Interviewer: The target is a YdhG-like domain-containing protein from Saccharophagus degradans, and the binder is an 89-residue minibinder.

Target: MTAKLVIPAPPLEIQLKLDTYPAAARKMLLALRAQIFTCAHNLTITDLVESQKWGEAAYSCKSGSTLRIDYKASNPDYCAVYFHCQSKLVATFKALYGDTFKYEGKRAILLPIAHAIPEQLNHCIRLALQYHQVKHLPLLGA

Starting design: GEEEEEEEELSPELYKKLKEHIISKRPKDFIEEYLQENGIESEFKTEEDYRALIEELKNRKDFKKFIKDAVEDFKEQLEEEIEEEEEEQ

The two are predicted to dock like this:
């Protein structure tokens, strides 16, 4: 039985950075943030830590690989979900979902700000949050 | 024509500059990420501890790749931080 989901307010440094972004990017990043907390809750993860690392909102827990979300002015049409480039995550996402997502190398899913977030991203977040539990399985157990 | 200085994205001198910035200014963030991605729980609490661990690991192949990936992933952030520091001087 899981506790009731409560999504905390962003830490001050994350909120301040979000406030510098275009409104549409901020809205998408807040939606991505909510998805990360929801995924962690549904996975019964109780040690999710939200911090700012390298100027990006970062999400870590013992079972997972750290994921980050951000907006870059150099790529203004997209928000990004970053995954560690040494992990199998993005390679697995490419194998599972192909052109459902736009990718940046081995480290990112790029999300067009003008479009809805694809539902399949939820599975990508879950795999990141469980990474150390599944990292030795083909396609991360998917 | 016009002299255009295109900085190579990861020239050896740019790489060294960015790597040294990570080690001097962000040793905690870097080491905690390394430990997290290797599934290792950290008990280190001071920057001195993190710097000592960096020195211990610096010649390992996996650690060198981890630094290189961090420089590539955070290149823009690192360059901005260096520029801000240089402007304050």
């Amino acid at each position: 039985m899981t506790a009731k989901l409560v999504i905390p307010a962003p830490p001050l440094e994350i909120q301040l950075k979000l406030d510098t972004y275009p409104a549409a990017a901020r809205k998408m990043l807040l939606a991505l943030r909510a998805q990360i907390f929801t995924c962690a809750h549904n996975l019964t993860i109780t040690d999710l830590v939200e911090s700012q690392k390298w100027g990006e909102a970062a999400y870590s827990c013992k079972s997972g690989s750290t994921l980050r979300i951000d907006y870059k002015a150099s790529n203004p049409d997209y928000c990004a979900v970053y995954f560690h480039c040494q992990s199998k995550l993005v390679a697995t996402f490419k194998a599972l979902y192909g052109d459902t997502f736009k990718y940046e190398g081995k480290r990112a899913i790029l999300l067009p700000i003008a479009h809805a977030i694809p539902e399949q991203l939820n599975h990508c977040i879950r795999l990141a949050l469980q990474y150390h539990q599944v990292k030795h399985l083909p396609l991360l157990g998917a | 024509g016009e002299e255009e200085e295109e900085e190579e994205e990861l020239s050896p001198e740019l790489y060294k500059k960015l790597k040294e910035h990570i080690i001097s200014k962000r040793p905690k963030d870097f080491i905690e990420e390394y430990l997290q991605e290797n599934g290792i729980e950290s008990e280190f609490k001071t920057e001195e501890d993190y710097r000592a661990l960096i020195e211990e690991l610096k010649n390992r192949k996996d650690f060198k790749k981890f630094i290189k990936d961090a420089v590539e992933d955070f290149k823009e952030q690192l360059e901005e931080e260096i520029e801000e520091e240089e402007e304050e001087q």

How does the binder sit?

Designer: All structures and outcomes here are computed, not measured. Binder residues Ile22, Arg26, Phe74, Gln77 and Leu78 gather around the target's Trp54. The binder's second helix hydrogen-bonds to the target loop around Gly64, while its fourth lies against His84, Cys85, Gln86 and Arg107.

Interviewer: What does D62I do in the fourth helix?

Designer: The binder's Asp62 only grazes the target's Gln86. The mutant ranks worse and is dropped. It has no reliable placement, which so faint a contact doesn't explain.

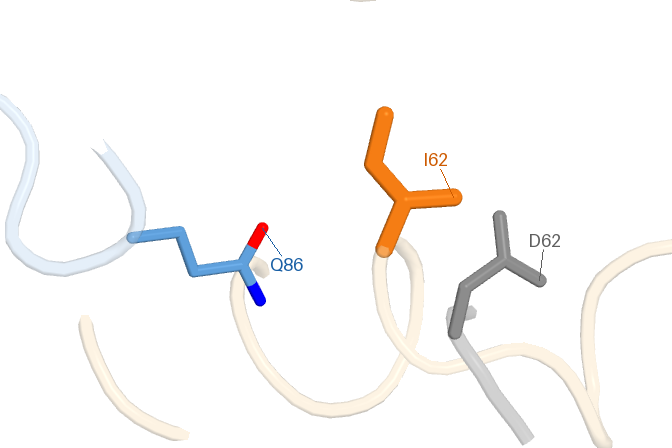
D62I near Gln86, overlaid on the earlier pose, with the old side chain gray, the new one orange and target residues blue. These views use one predicted model apiece and draw its polar contacts as dashes; only those that persist from model to model count as bonds in the text.

Interviewer: And R26I, F30M, F66Q and Q77F together?

Designer: Binder Arg26 and Gln77 touch the target's Trp54, Phe66 rests against its His84 and Gln86, and Phe30 has no steady partner. The set is predicted to destabilize the complex and is discarded. The pose becomes uncertain, with no single mutation to blame.

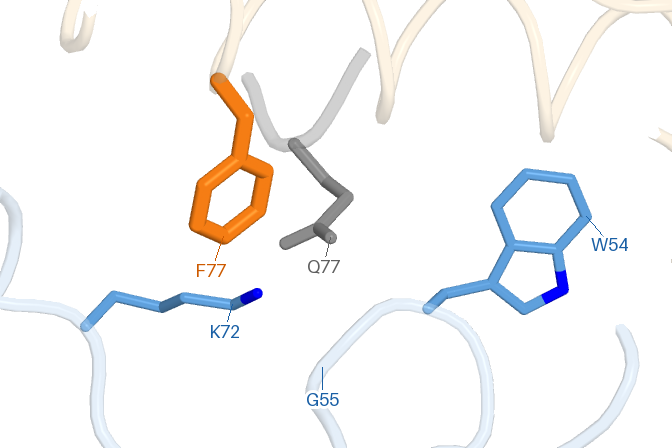
Q77F overlaid on the earlier pose, with target Trp54, Gly55 and Lys72.

Interviewer: What about E41K, F66E, Q77M and L78I?

Designer: Binder loop residue Glu41 brushes the target's Lys62, Phe66 meets His84 and Gln86, and Gln77 and Leu78 flank Trp54. This mutant comes out behind in the prediction, so the start stands. Again the placement is unclear. Both sets remove Phe66 and Gln77, but neither isolates them.

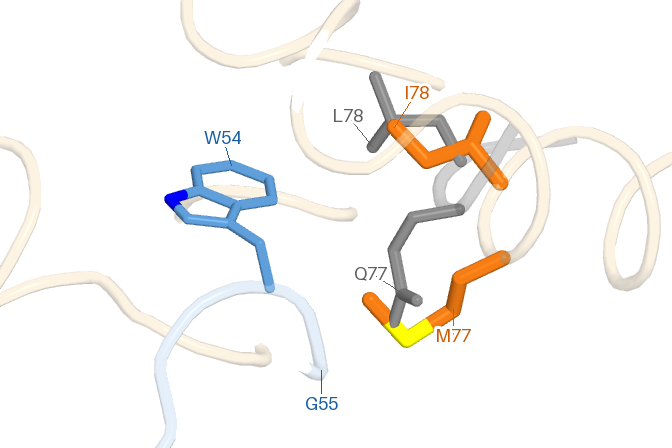
Q77M and L78I overlaid on the earlier pose, with target Trp54 and Gly55.

Interviewer: How does E33D fare in the second helix?

Designer: Glu33 hydrogen-bonds to the target's Trp54 and forms a salt bridge with its Arg68. The mutant ranks better, becoming the best design so far. Aspartate keeps both links and nestles against Trp54. Binder Asp29 now engages Lys53 and Trp54, though Leu78 loses contact. The shorter side chain may draw this helix closer.

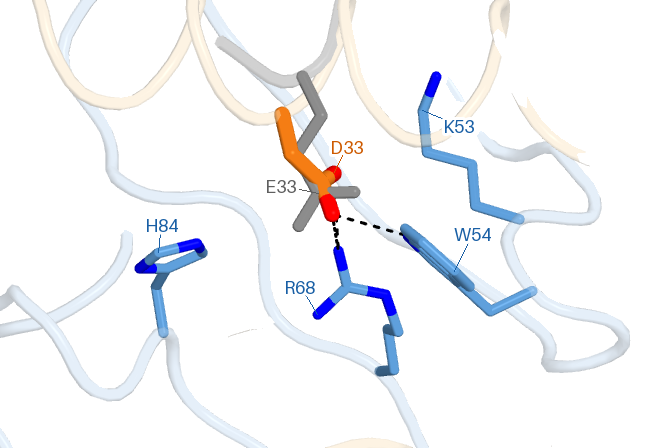
E33D with target Lys53, Trp54, Arg68 and His84.

Interviewer: What happens with F74H?

Designer: Phe74, in the fourth helix, leans on the target's Trp54. The mutation is expected to help and is kept. Histidine preserves that contact, and binder Asp73 regains a salt bridge to Arg107. A smaller, more polar ring may suit the charged surroundings.

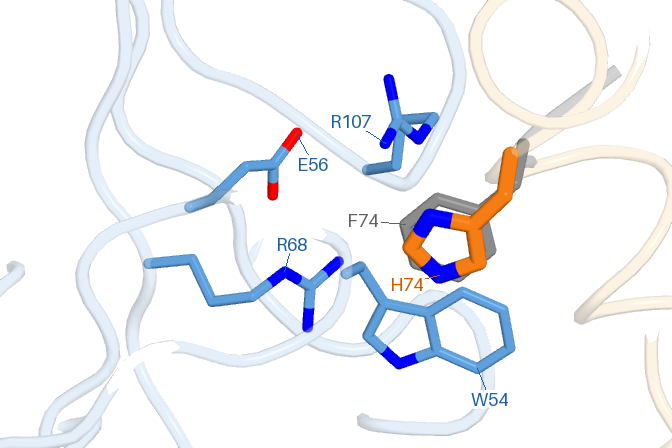
F74H with target Trp54, Glu56, Arg68 and Arg107.

Interviewer: And G39Q, in the loop after the second helix?

Designer: Gly39 just skims the target's His132. This is predicted to stabilize the complex, so it carries forward. Glutamine lies against His132 and hydrogen-bonds to Lys135, probably supplying reach that glycine lacks.

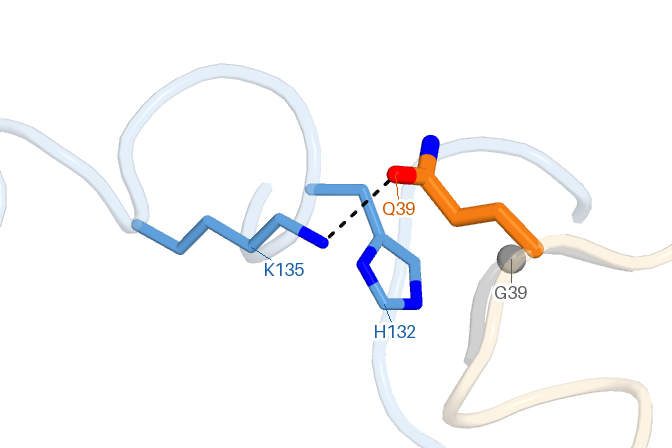
G39Q with target His132 and Lys135.

Interviewer: What comes of D33E, E41S, K65E and D73H?

Designer: Binder Asp33 bonds to Trp54, Glu41 pairs with Lys62, Lys65 grazes Gln86, and Asp73 contacts Cys85 and Arg107. The mutant ranks far worse and is rejected. The binder shifts: Glu33 pairs with Arg68, His73 turns to the target's Glu56 and Tyr82, and positions 41 and 65 lose touch. Binder Asp29 also loses contacts with Lys53 and Trp54. Giving up the original salt bridges may contribute.

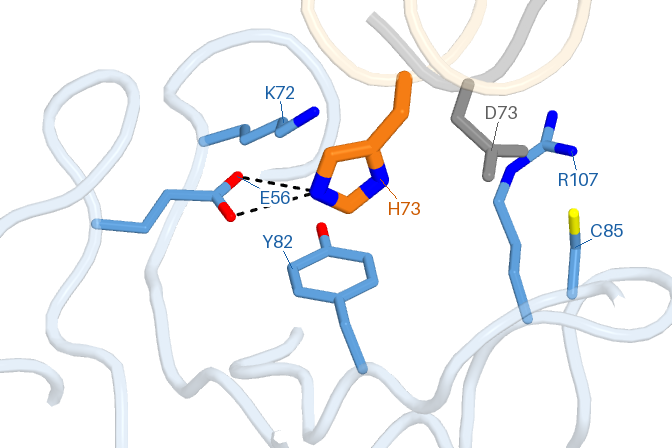
D73H with target Glu56, Tyr82, Cys85 and Arg107.

Interviewer: How about E3Q, Q36N, E37I and K68R?

Designer: Binder Glu3 and Lys68 have no steady partners. In the second helix, Gln36 bonds to the target backbone at Cys61 and Gly64, and Glu37 engages Ser65, Thr66 and His84. The set comes out ahead in the prediction and is adopted. Asn36 bonds to the Gly64 and Thr66 backbone and the Thr66 side chain, retaining a backbone link to His132. Ile37 settles against His84, Ser87 and Tyr131. The other two remain unengaged, so this polar and hydrophobic pair plausibly supplies the gain.

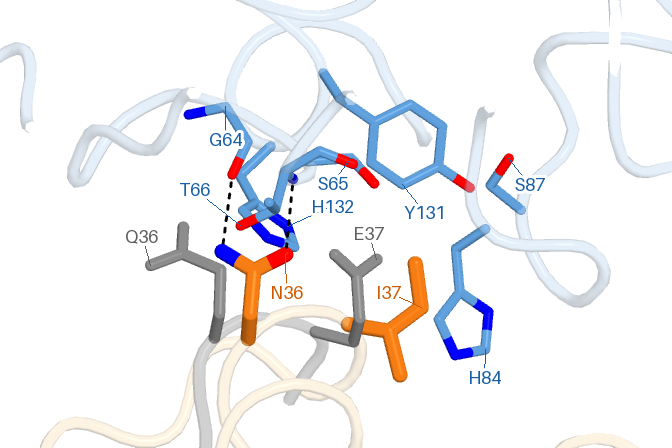
Q36N and E37I with target Gly64, Thr66, His84, Ser87 and Tyr131.

Interviewer: What does F30L do?

Designer: Binder Phe30 now touches the target's Trp54. The ranking is about level, so phenylalanine stays. Leucine makes the same contact, suggesting that a ring is unnecessary.

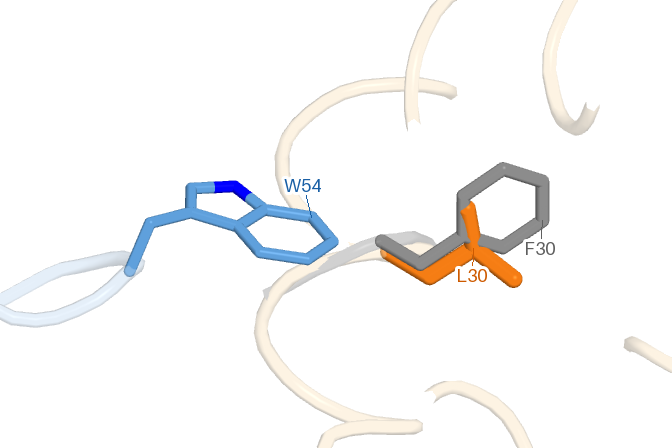
F30L with target Trp54.

Interviewer: And N36K?

Designer: Binder Asn36 bonds to Gly64, Thr66 and His132. Lysine is expected to reduce affinity sharply and is discarded. No dependable pose emerges. A long, charged chain probably cannot replace an amide that both donates and accepts hydrogen bonds.

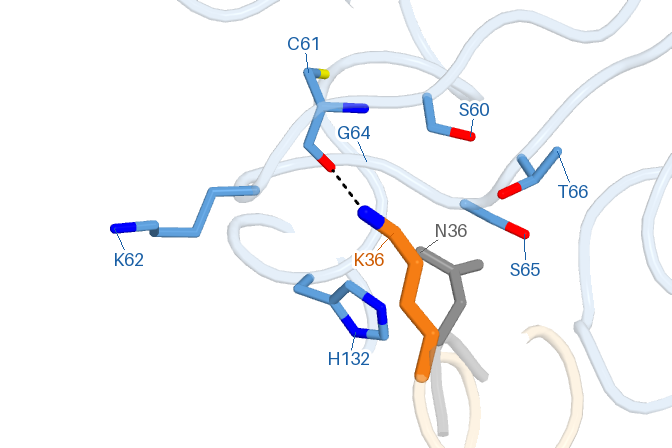
N36K with target Gly64, Ser65, Thr66 and His132.

Interviewer: What about E5K, R26K, F30Y and D69E?

Designer: Binder Glu5 has no steady contact, Arg26 and Phe30 touch Trp54, and Asp69 meets Cys85 and bonds to Gln86. The mutant falls far behind in the prediction and is dropped. The pose moves. Tyr30 and Glu69 keep their packing, but Lys26 leaves Trp54 and the Gln86 bond disappears. Either loss could matter, however conservative the substitutions look.

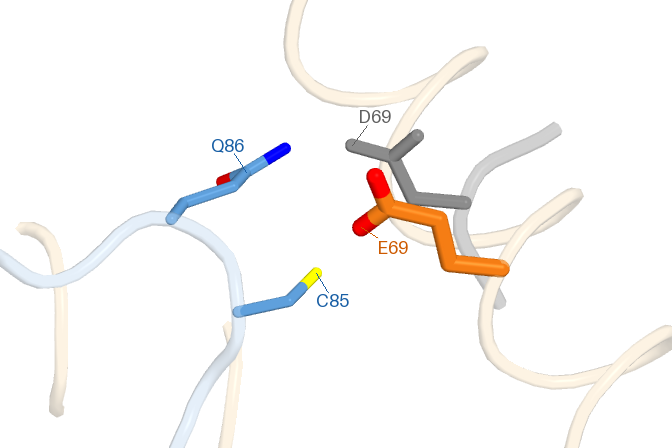
D69E with target Cys85 and Gln86.

Interviewer: How does N36S compare?

Designer: It replaces the binder amide that holds Gly64 and Thr66. The mutant ranks much worse, so asparagine remains. Only the backbone bond to His132 survives, and serine seems too short to reach the loop.

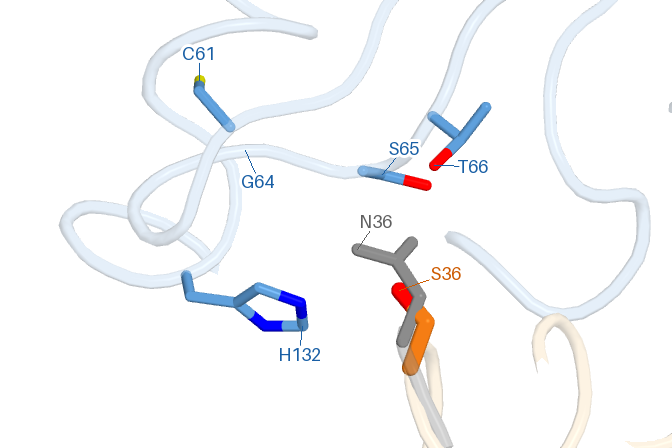
N36S with target Gly64, Thr66 and His132.

Interviewer: And F30M, N36H and E76H?

Designer: Binder Phe30 touches Trp54, Asn36 holds that same loop, and Glu76 bonds to the target's Ser74. These are expected to hurt badly and are rejected. Met30 still meets Trp54, and His36 keeps the Gly64 and His132 bonds, but those to Thr66 and Ser74 vanish. The Thr66 loss echoes the serine mutant, though it isn't isolated here.

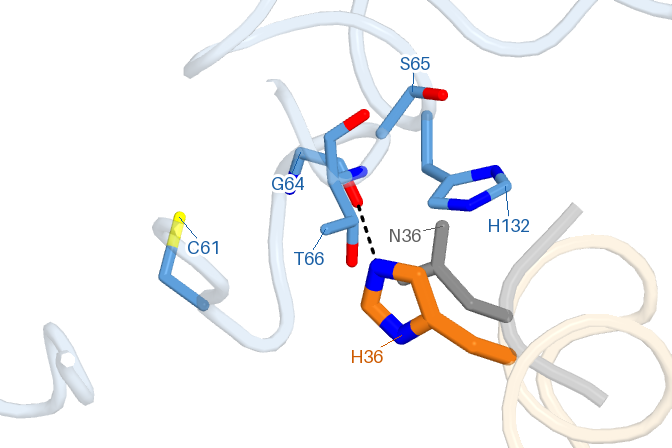
N36H with target Gly64, Ser65, Thr66 and His132.

Interviewer: What happens with E20D, F30L and Q77L?

Designer: Binder Glu20 has no steady partner, while Phe30 and Gln77 border Trp54. The set is predicted to stabilize the complex and becomes the best design so far. Both leucines touch Trp54, joined by binder Ala70. Since F30L alone changes little and Asp20 stays unengaged, hydrophobic Leu77 against the indole is the likeliest contributor.

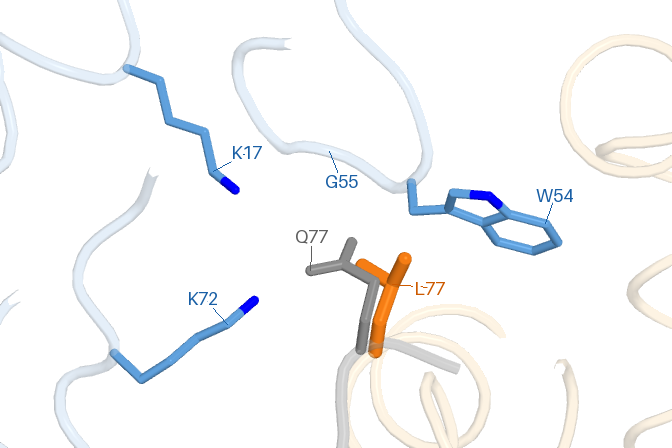
Q77L with target Trp54, Gly55 and Lys72.

Interviewer: What of D29E, N36L, Q39I and F66L?

Designer: Binder Asp29 engages Lys53 and Trp54, Asn36 holds Gly64 and Thr66, Gln39 meets His132 and Lys135, and Phe66 touches His84. The mutant ranks far worse and is set aside. Its placement is unreliable. Leucine and isoleucine side chains cannot hydrogen-bond, which may explain part of the drop.

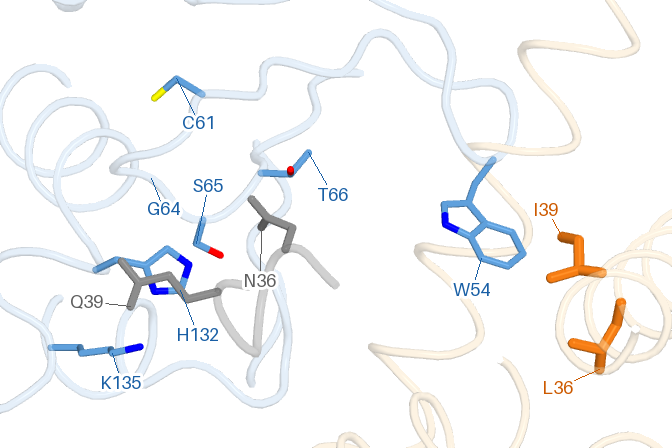
N36L and Q39I overlaid on the earlier pose, with target Gly64, Thr66, His132 and Lys135.

Interviewer: And K25V, L35I, A70M and E88A?

Designer: Of these binder residues, only Ala70 steadily touches the target, at Trp54. The prediction is essentially unchanged, and none is kept. Met70 merely brushes Trp54, His84 and Cys85, so its bulk apparently adds little.

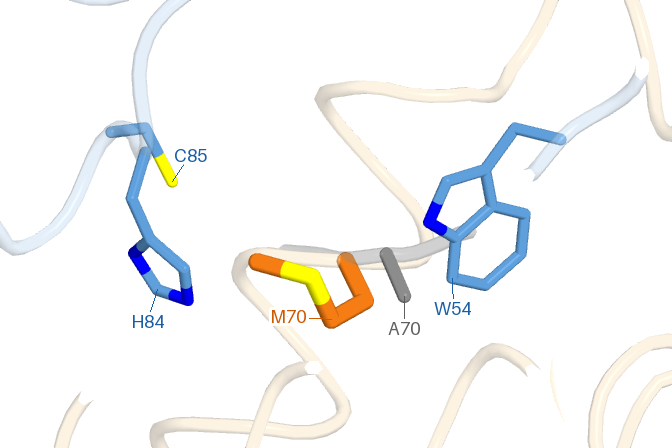
A70M with target Trp54, His84 and Cys85.

Interviewer: How do K16E, I22M, D33E and F44P fare?

Designer: Binder Ile22, in the first helix, touches Trp54, and Asp33 bonds to it. Lys16 and Phe44 lack steady contacts. The combination is expected to enhance affinity and carries forward. Met22 stays against Trp54, and Glu33 bonds to both Trp54 and His84. That bridge may help, but credit is shared. Aspartate ranks better in the starting design, so the preferred length may depend on its neighbors.

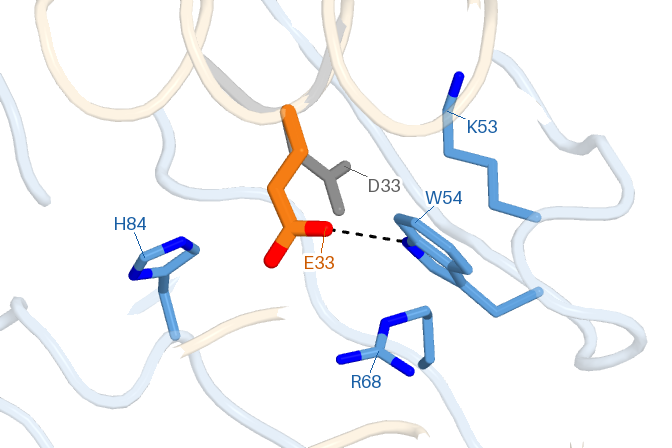
D33E with target Lys53, Trp54, Arg68 and His84.

Interviewer: What does I37L do?

Designer: Binder Ile37 rests against the target's His84 and Ser87. The mutant ranks about the same, so isoleucine stays. Leucine keeps His84 and trades Ser87 for Gln86, suggesting that either shape fits.

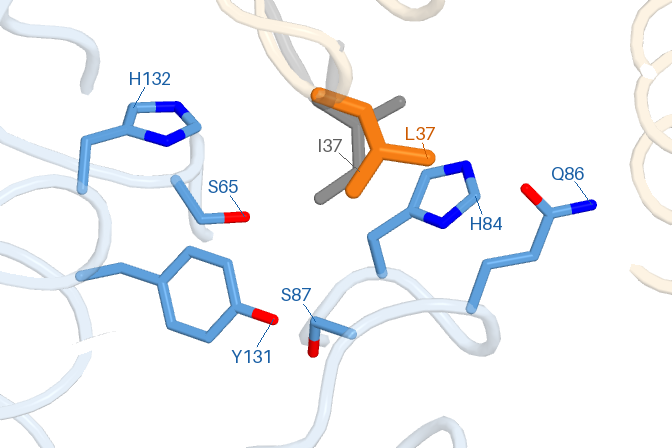
I37L with target His84, Gln86, Ser87 and Tyr131.

Interviewer: Which design is best overall?

Designer: The one that adds K16E, I22M, D33E and F44P to the earlier retained mutations. It ranks far better than the start, with a confidently predicted interface.

Final design: GEQEEEEEELSPELYEKLKDHMISKRPKDLIEEYLNINQIESEPKTEEDYRALIEELKNRKDFKKFIRDAVEDHKELLEEEIEEEEEEQ

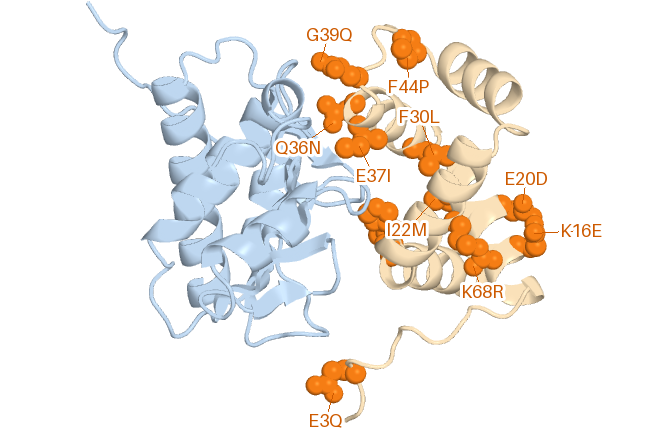
The final complex, with the target pale blue, the binder pale orange and side chains that differ from the start as orange spheres.

Interviewer: So what does this target want from a binder?

Designer: The predictions favor surrounding the target's Trp54 with binder Met22, Arg26, Leu30, His74 and Leu77, plus hydrogen bonds from Asp29 and an acid at 33. They favor asparagine at 36 for Gly64 and Thr66, isoleucine or leucine at 37 beside Phe66 against His84, and glutamine at 39 for His132 and Lys135. Binder Glu32, Asp69, Asp73 and Glu76 supply polar links to the target's Lys53, Gln86, Arg107 and Ser74, respectively.

Above all, the predictions argue against lysine or serine at 36. Histidine or leucine there, and replacements at 26, 66, 69 or 73, appear only in combinations that rank worse, so those warnings are softer. Isoleucine at 62 is also disfavored, for no evident reason.